# Designing a minibinder against acetyltransferase YpeA

The target is acetyltransferase YpeA from Planctomycetota.

Target sequence: MDTKQTSVSVHIRWMIRRDMPAVLGIENKSFEFAWTEEDFIRCLRQRNCIGMVAELDDQVVGFMIYELHKNRLHILNFAVHPDARRKGVADAMLNKLLGKLSQERRNRIMLEVRETNLEAQLFFKRLGFRAISVLRDFYEDTVEDAYLMQYRYQPTVEELAQPHNRISRMAG

Starting binder sequence: FYRNVSDDVINDFFDDAKEEARELGNGALVRFLELAGEIIKSLEPKAQAKAFRAQIDAFKDYMKQ

Here is the predicted structure of the unmutated complex.
Amino acid sequence: MDTKQTSVSVHIRWMIRRDMPAVLGIENKSFEFAWTEEDFIRCLRQRNCIGMVAELDDQVVGFMIYELHKNRLHILNFAVHPDARRKGVADAMLNKLLGKLSQERRNRIMLEVRETNLEAQLFFKRLGFRAISVLRDFYEDTVEDAYLMQYRYQPTVEELAQPHNRISRMAG
Amino acid sequence: FYRNVSDDVINDFFDDAKEEARELGNGALVRFLELAGEIIKSLEPKAQAKAFRAQIDAFKDYMKQ
């Protein structure tokens, strides 16, 4: 009875240390300038960092690292195994994170995306993120700009009252 | 992993875990997770981090059965 979701049976859970081999495998297949194991460990030792994994058929096929801030969530790293792409895994992970937003607590998600990573830019735009700033020379490895992308919590009641309009035209 | 966690991080885990338990209709697990979350938040920081990591592992293992 999962007819209204785009994902197959994807299970989202917290990342644990035993996931590191799978996570590193995905990271290395996904990025030219991949995080090292030490980078993951350093992040997940911090007070406000959380790791998420996505499982398909009991195999880890995706991950996200994010930070809890006072008023926002910040995505630090996010990838899906190449063999599990186009199965709704990325959507499932991001939708889990979106479900943590509220008007009065954390009301937005932010992340940096390389200016050259069109695929990621389009993925986030499709899910309602928009570029709100350009961070010049953000990436030291390539001396490359980043787009700062943001999703803001969407008011539901007023959205439903406007059948031909998206709430995204509203302020904030 | 998760060696120096805030109450917000602990709450985020237990909120997620309780949601999963509710989806399964497992009210006993929901009540256990609510109690476990409050106990873990009350611990001294070193004991808290150790118990929290153990609970993450235990929940994952429980849900795989």

All structures and outcomes here are computed predictions about the interface, not measurements.

## 1. Y2K, R3Y and F13W

Problem: In the binder's opening loop, Y2 touches target W14 and L44 and hydrogen-bonds to the target backbone, while R3 sits near target R45. F13, in helix 1, meets target W14. What do Y2K, R3Y and F13W do together?

Solution: The predicted effect is strongly negative, and the start remains the running best. No reliable pose emerges. Losing the tyrosine may matter, but the swaps cannot be separated.

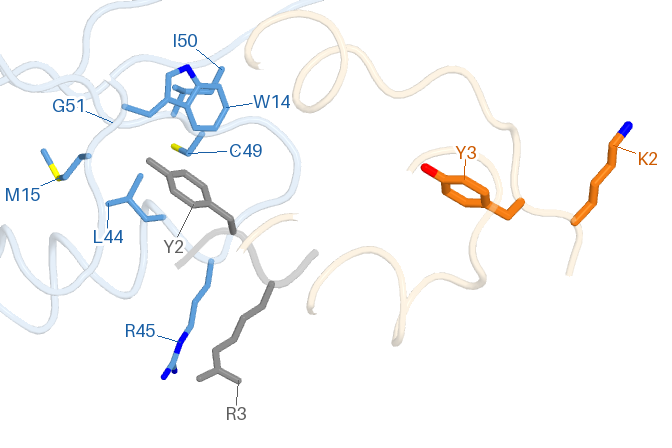
Y2K and R3Y overlaid on the earlier pose, with old side chains gray, new ones orange, and target residues, including W14, L44 and R45, blue. Throughout, dashed lines are the polar contacts of just the one model drawn; a bond that most other predictions lack is treated as absent in the text.

## 2. F13D

Problem: F13 rests against target W14. How does F13D fare?

Solution: It has a large negative predicted effect, and the binder cannot be placed with confidence. Aspartate is probably a poor substitute for a nonpolar surface against tryptophan.

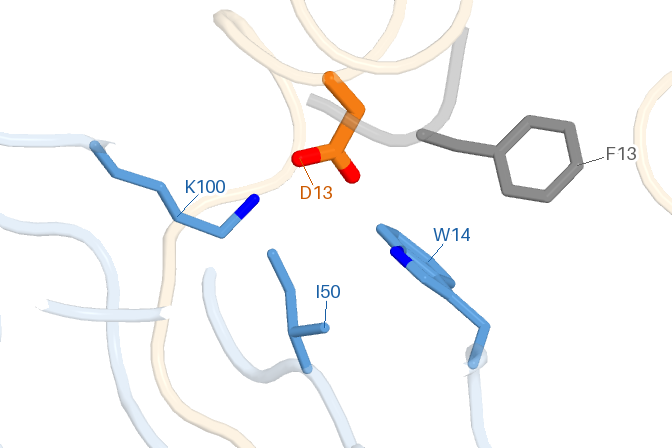
F13D overlaid on the earlier pose, with target W14, I50 and K100.

## 3. F1D

Problem: The binder's F1 nestles among target M15, I16, R17, M20, I41 and L44. What follows from F1D?

Solution: The predicted effect is sharply negative, with no dependable pose. This mostly hydrophobic pocket likely suits a ring better than a small, charged group.

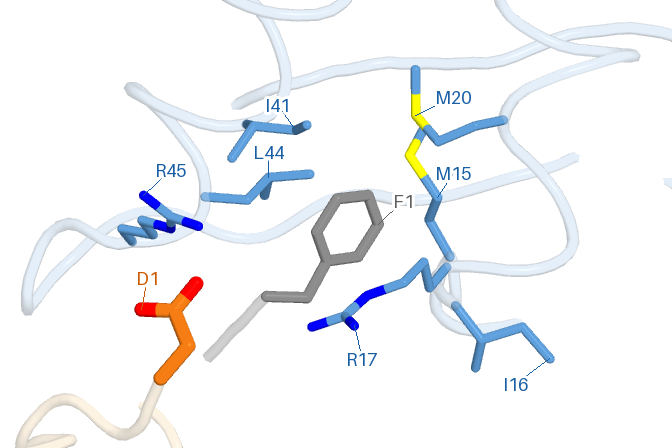
F1D overlaid on the earlier pose, with target M15, M20, I41 and L44.

## 4. R3E, V5F and D16E

Problem: In the binder's loop, R3 lies near target R45 and V5 grazes target R47. D16, in helix 1, forms salt bridges with target K96 and K100. What about R3E, V5F and D16E?

Solution: Together their predicted effect is negative. The pose is uncertain, so contacts cannot explain why.

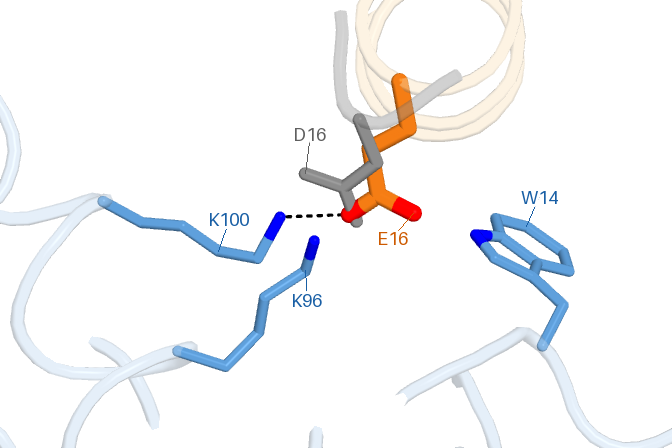
D16E with target W14, K96 and K100.

## 5. K60N

Problem: K60, in binder helix 3, lies against target R13 and I16. What does K60N bring?

Solution: The predicted effect is positive, and this variant becomes the running best. N60 only brushes target R13, W14 and I16. Removing a positive charge beside an arginine probably outweighs the lost packing.

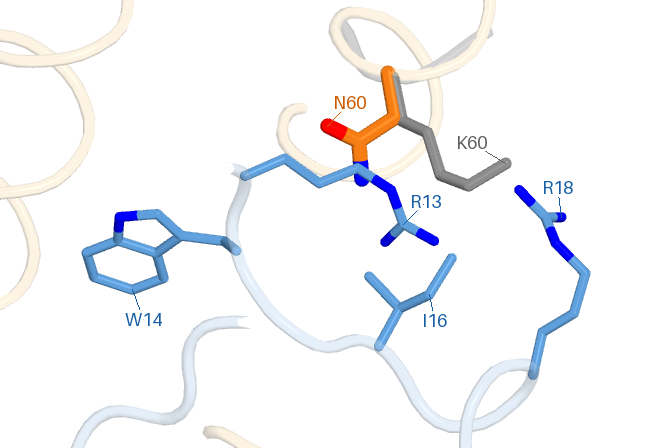
K60N with target R13, W14 and I16.

## 6. D12E

Problem: D12, in binder helix 1, touches target W14 and I50, hydrogen-bonds to Y66 and pairs with K100. Does the extra methylene of D12E matter?

Solution: The predicted effect is strongly positive, and D12E joins the running best. E12 keeps the packing and salt bridge but loses the bond to target Y66. Extra nonpolar surface may suit this site, though the contacts do not explain so large a gain.

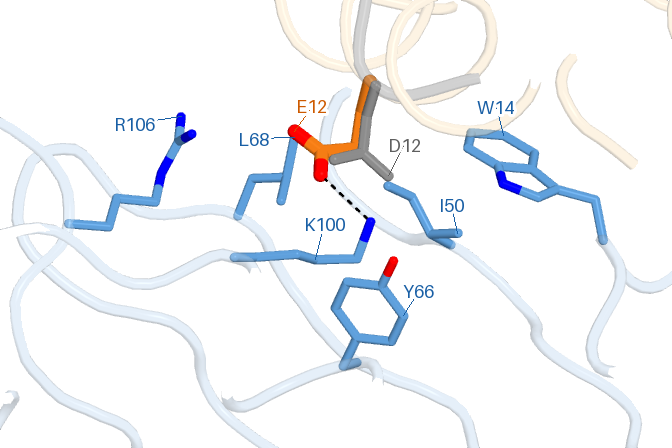
D12E with target W14, I50, Y66 and K100.

## 7. F1D

Problem: With N60 and E12 in the binder, F1 still occupies the pocket around target M20 and L44. What does F1D do now?

Solution: Again the predicted effect is strongly negative. D1 trades the pocket for a salt bridge with target R45, and binder Y2 loses contacts with target W14, M15 and L44. Binder K64 also pairs with target E55, but the new bridges apparently cannot replace the loop's anchoring.

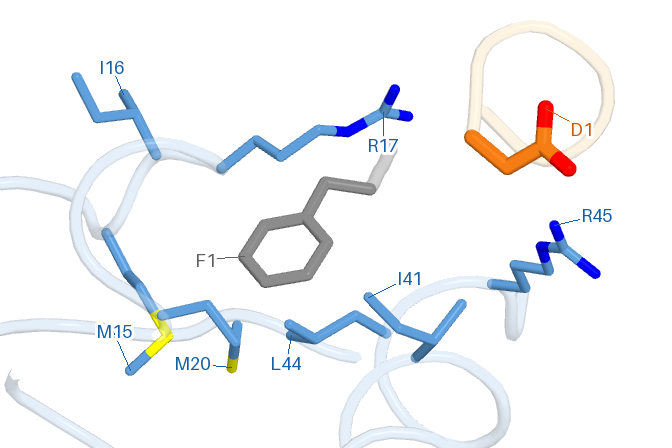
F1D with target M20, I41, L44 and R45.

## 8. F52Y

Problem: F52, in binder helix 3, leans on target W14. What happens when F52Y adds a hydroxyl?

Solution: A large negative effect is predicted. Y52 hardly reaches target W14, binder Y2 loses that contact, and other contacts shift. The polar hydroxyl may disturb the packing around the tryptophan.

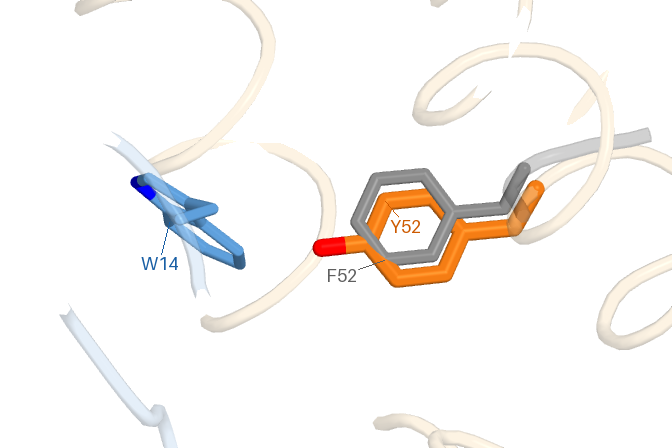
F52Y with target W14.

## 9. D57M

Problem: D57, in binder helix 3, skims target I16 and R18. How does D57M compare?

Solution: The predicted effect is neutral, so the swap is not kept. M57 rests on target I16, but this contact seems to add little.

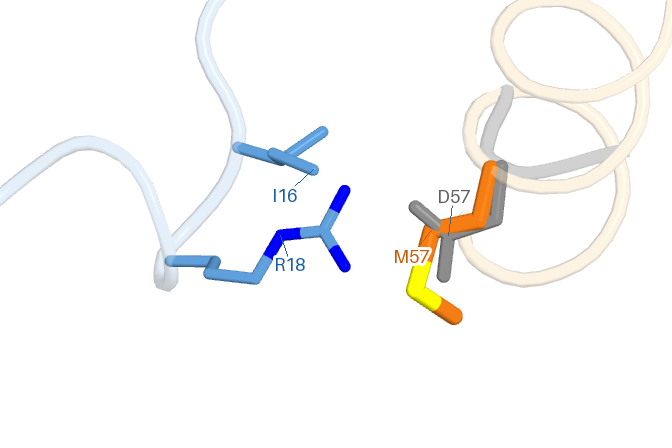
D57M with target I16 and R18.

## 10. E19L

Problem: E19, in binder helix 1, forms a salt bridge with target K96. What comes of E19L?

Solution: The predicted effect is negligible, and the running best stands. L19 only grazes the lysine. The bridge looks dispensable, perhaps because binder D16 also pairs with target K96.

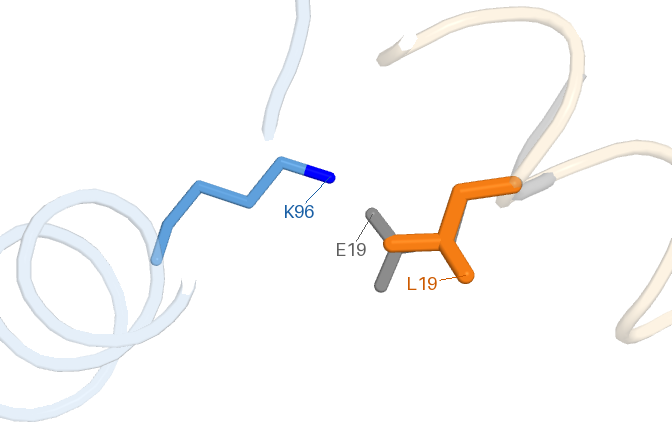
E19L with target K96.

## 11. D8V

Problem: D8, early in binder helix 1, forms a salt bridge with target R106. What does D8V do?

Solution: Its predicted effect is strongly negative. V8 scarcely touches target L68 and R106. Binder E12 now pairs with that arginine, and binder S6 loses its backbone bond to target R47. The aspartate likely helps hold this stretch in position.

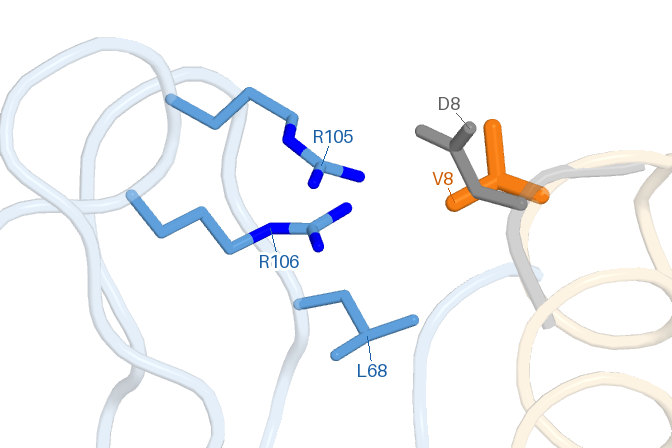
D8V with target L68, R105 and R106.

## 12. R3D, E19D and D57E

Problem: Binder R3 sits near the like charges of target R17 and R45, E19 pairs with target K96, and D57 skims target I16 and R18. How do R3D, E19D and D57E fare?

Solution: The predicted effect is positive, and all three enter the running best. D3 forms a salt bridge with target R45, D19 has no stable contact, and E57 lies against target I16. Turning repulsion into attraction is a plausible cause, but it is not isolated, and R3E was part of the losing variant 4.

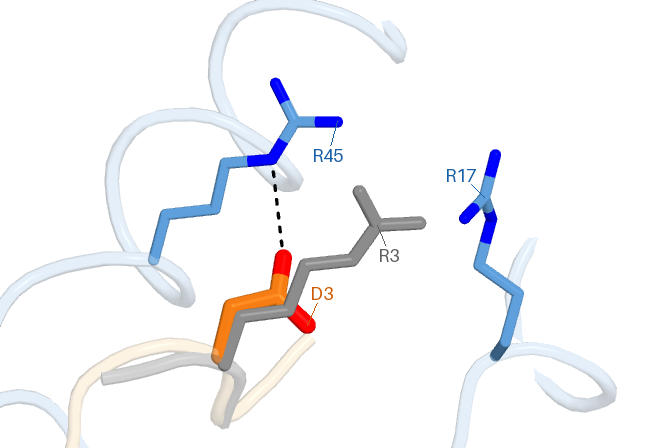
R3D with target R17 and R45.

## 13. E12V

Problem: Binder E12 touches target W14 and I50 and pairs with K100. What follows from E12V?

Solution: Essentially no change is predicted, so E12 stays. V12 gives up the salt bridge but meets target W14, I50 and L68, while binder N60 gains a bond to the backbone of target W14. Hydrophobic packing may compensate for the missing charge.

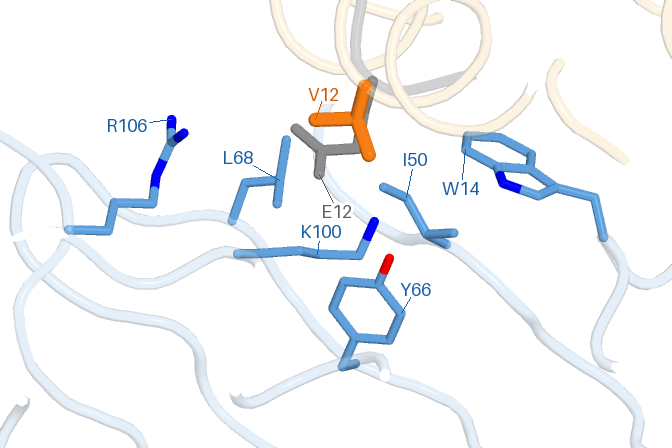
E12V with target W14, I50, L68 and K100.

## 14. F1Y, D3N and V9M

Problem: Binder F1 fills its pocket, D3 pairs with target R45, and V9, in helix 1, touches target W14, N48 and I50. What about F1Y, D3N and V9M?

Solution: The combination has a large negative predicted effect. Y1 loses target M15, M20 and I41, N3 lacks the salt bridge, and M9 leaves target W14 and I50 for R47. Any of these losses could contribute.

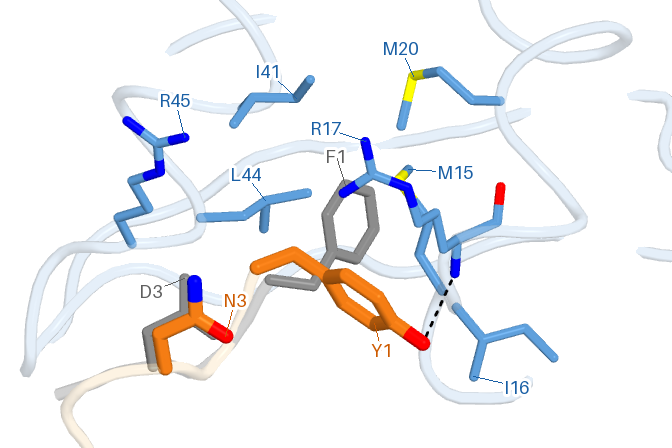
F1Y and D3N with target M15, M20, I41 and R45.

## 15. F1Y, F13M and E20I

Problem: Binder F1 sits in its pocket, F13 meets target W14, and E20, in helix 1, hydrogen-bonds to target H11. What do F1Y, F13M and E20I bring?

Solution: The predicted effect is steeply negative. Y1 retains only target I16 and R17, M13 still touches target W14, and I20 has no lasting partner. The pocket may not accommodate a hydroxyl, although F1Y is not tested alone.

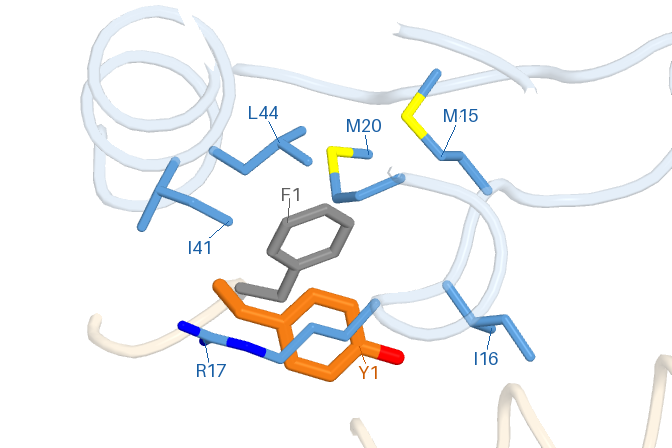
F1Y with target I16, R17, M20 and L44.

## 16. F1V, Y2W and E57V

Problem: Beside the pocket-bound F1, binder Y2 hydrogen-bonds to the backbone of target M15 and G51. E57 touches target I16. How do F1V, Y2W and E57V compare?

Solution: A strongly negative effect is predicted. W2 takes over part of the pocket, V1 moves to target I50, and binder S6 loses its hold on target R47. V57 still touches target I16. The loop appears to slip out of register, though no single swap can be blamed.

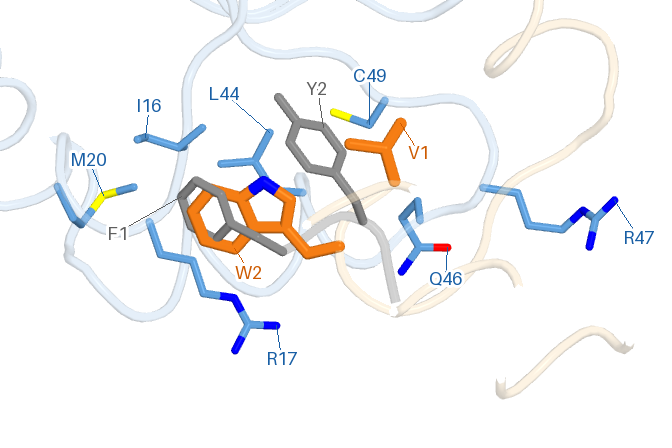
Y2W and F1V with target I16, M20, L44 and C49.

## What this target wants

The best design overall is variant 12, carrying R3D, D12E, E19D, D57E and K60N. Relative to the start, the predicted effect is strongly positive, and the interface is modelled with confidence.

Final binder sequence: FYDNVSDDVINEFFDDAKDEARELGNGALVRFLELAGEIIKSLEPKAQAKAFRAQIEAFNDYMKQ

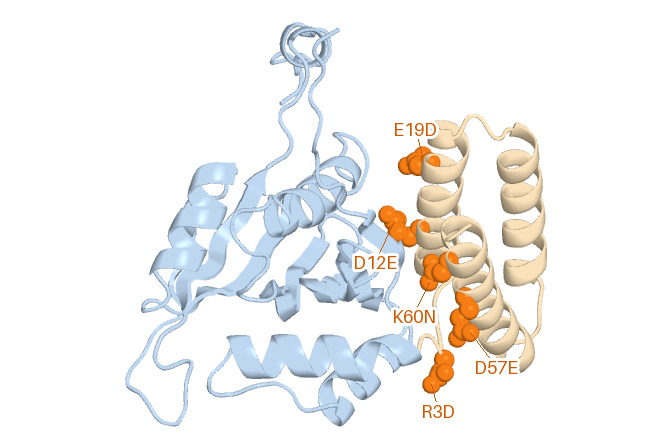
The final complex, with the target pale blue, the binder pale orange and side chains that differ from the start as orange spheres.

The predictions favor a binder loop anchored by F1 in the hydrophobic pocket, with Y2 and S6 hydrogen-bonded to the target backbone. Target W14 is surrounded by the binder's nonpolar V9, F13, F52 and I56. Nearby, at binder position 12, glutamate does far better than aspartate, and valine does about as well as glutamate.

Around this core, the favored binder offers acids to the target's basic residues: D3 to target R45, D8 to target R106, and D16 to target K96 and K100. Neutral asparagine is preferred over lysine at binder position 60, while positions 19 and 57 appear tolerant.

The predictions argue against aspartate at binder positions 1 and 13, a hydroxyl on F52, and trading D8 for valine. Less certainly, because those swaps come in groups, they also disfavor the other replacements tried for F1 and Y2.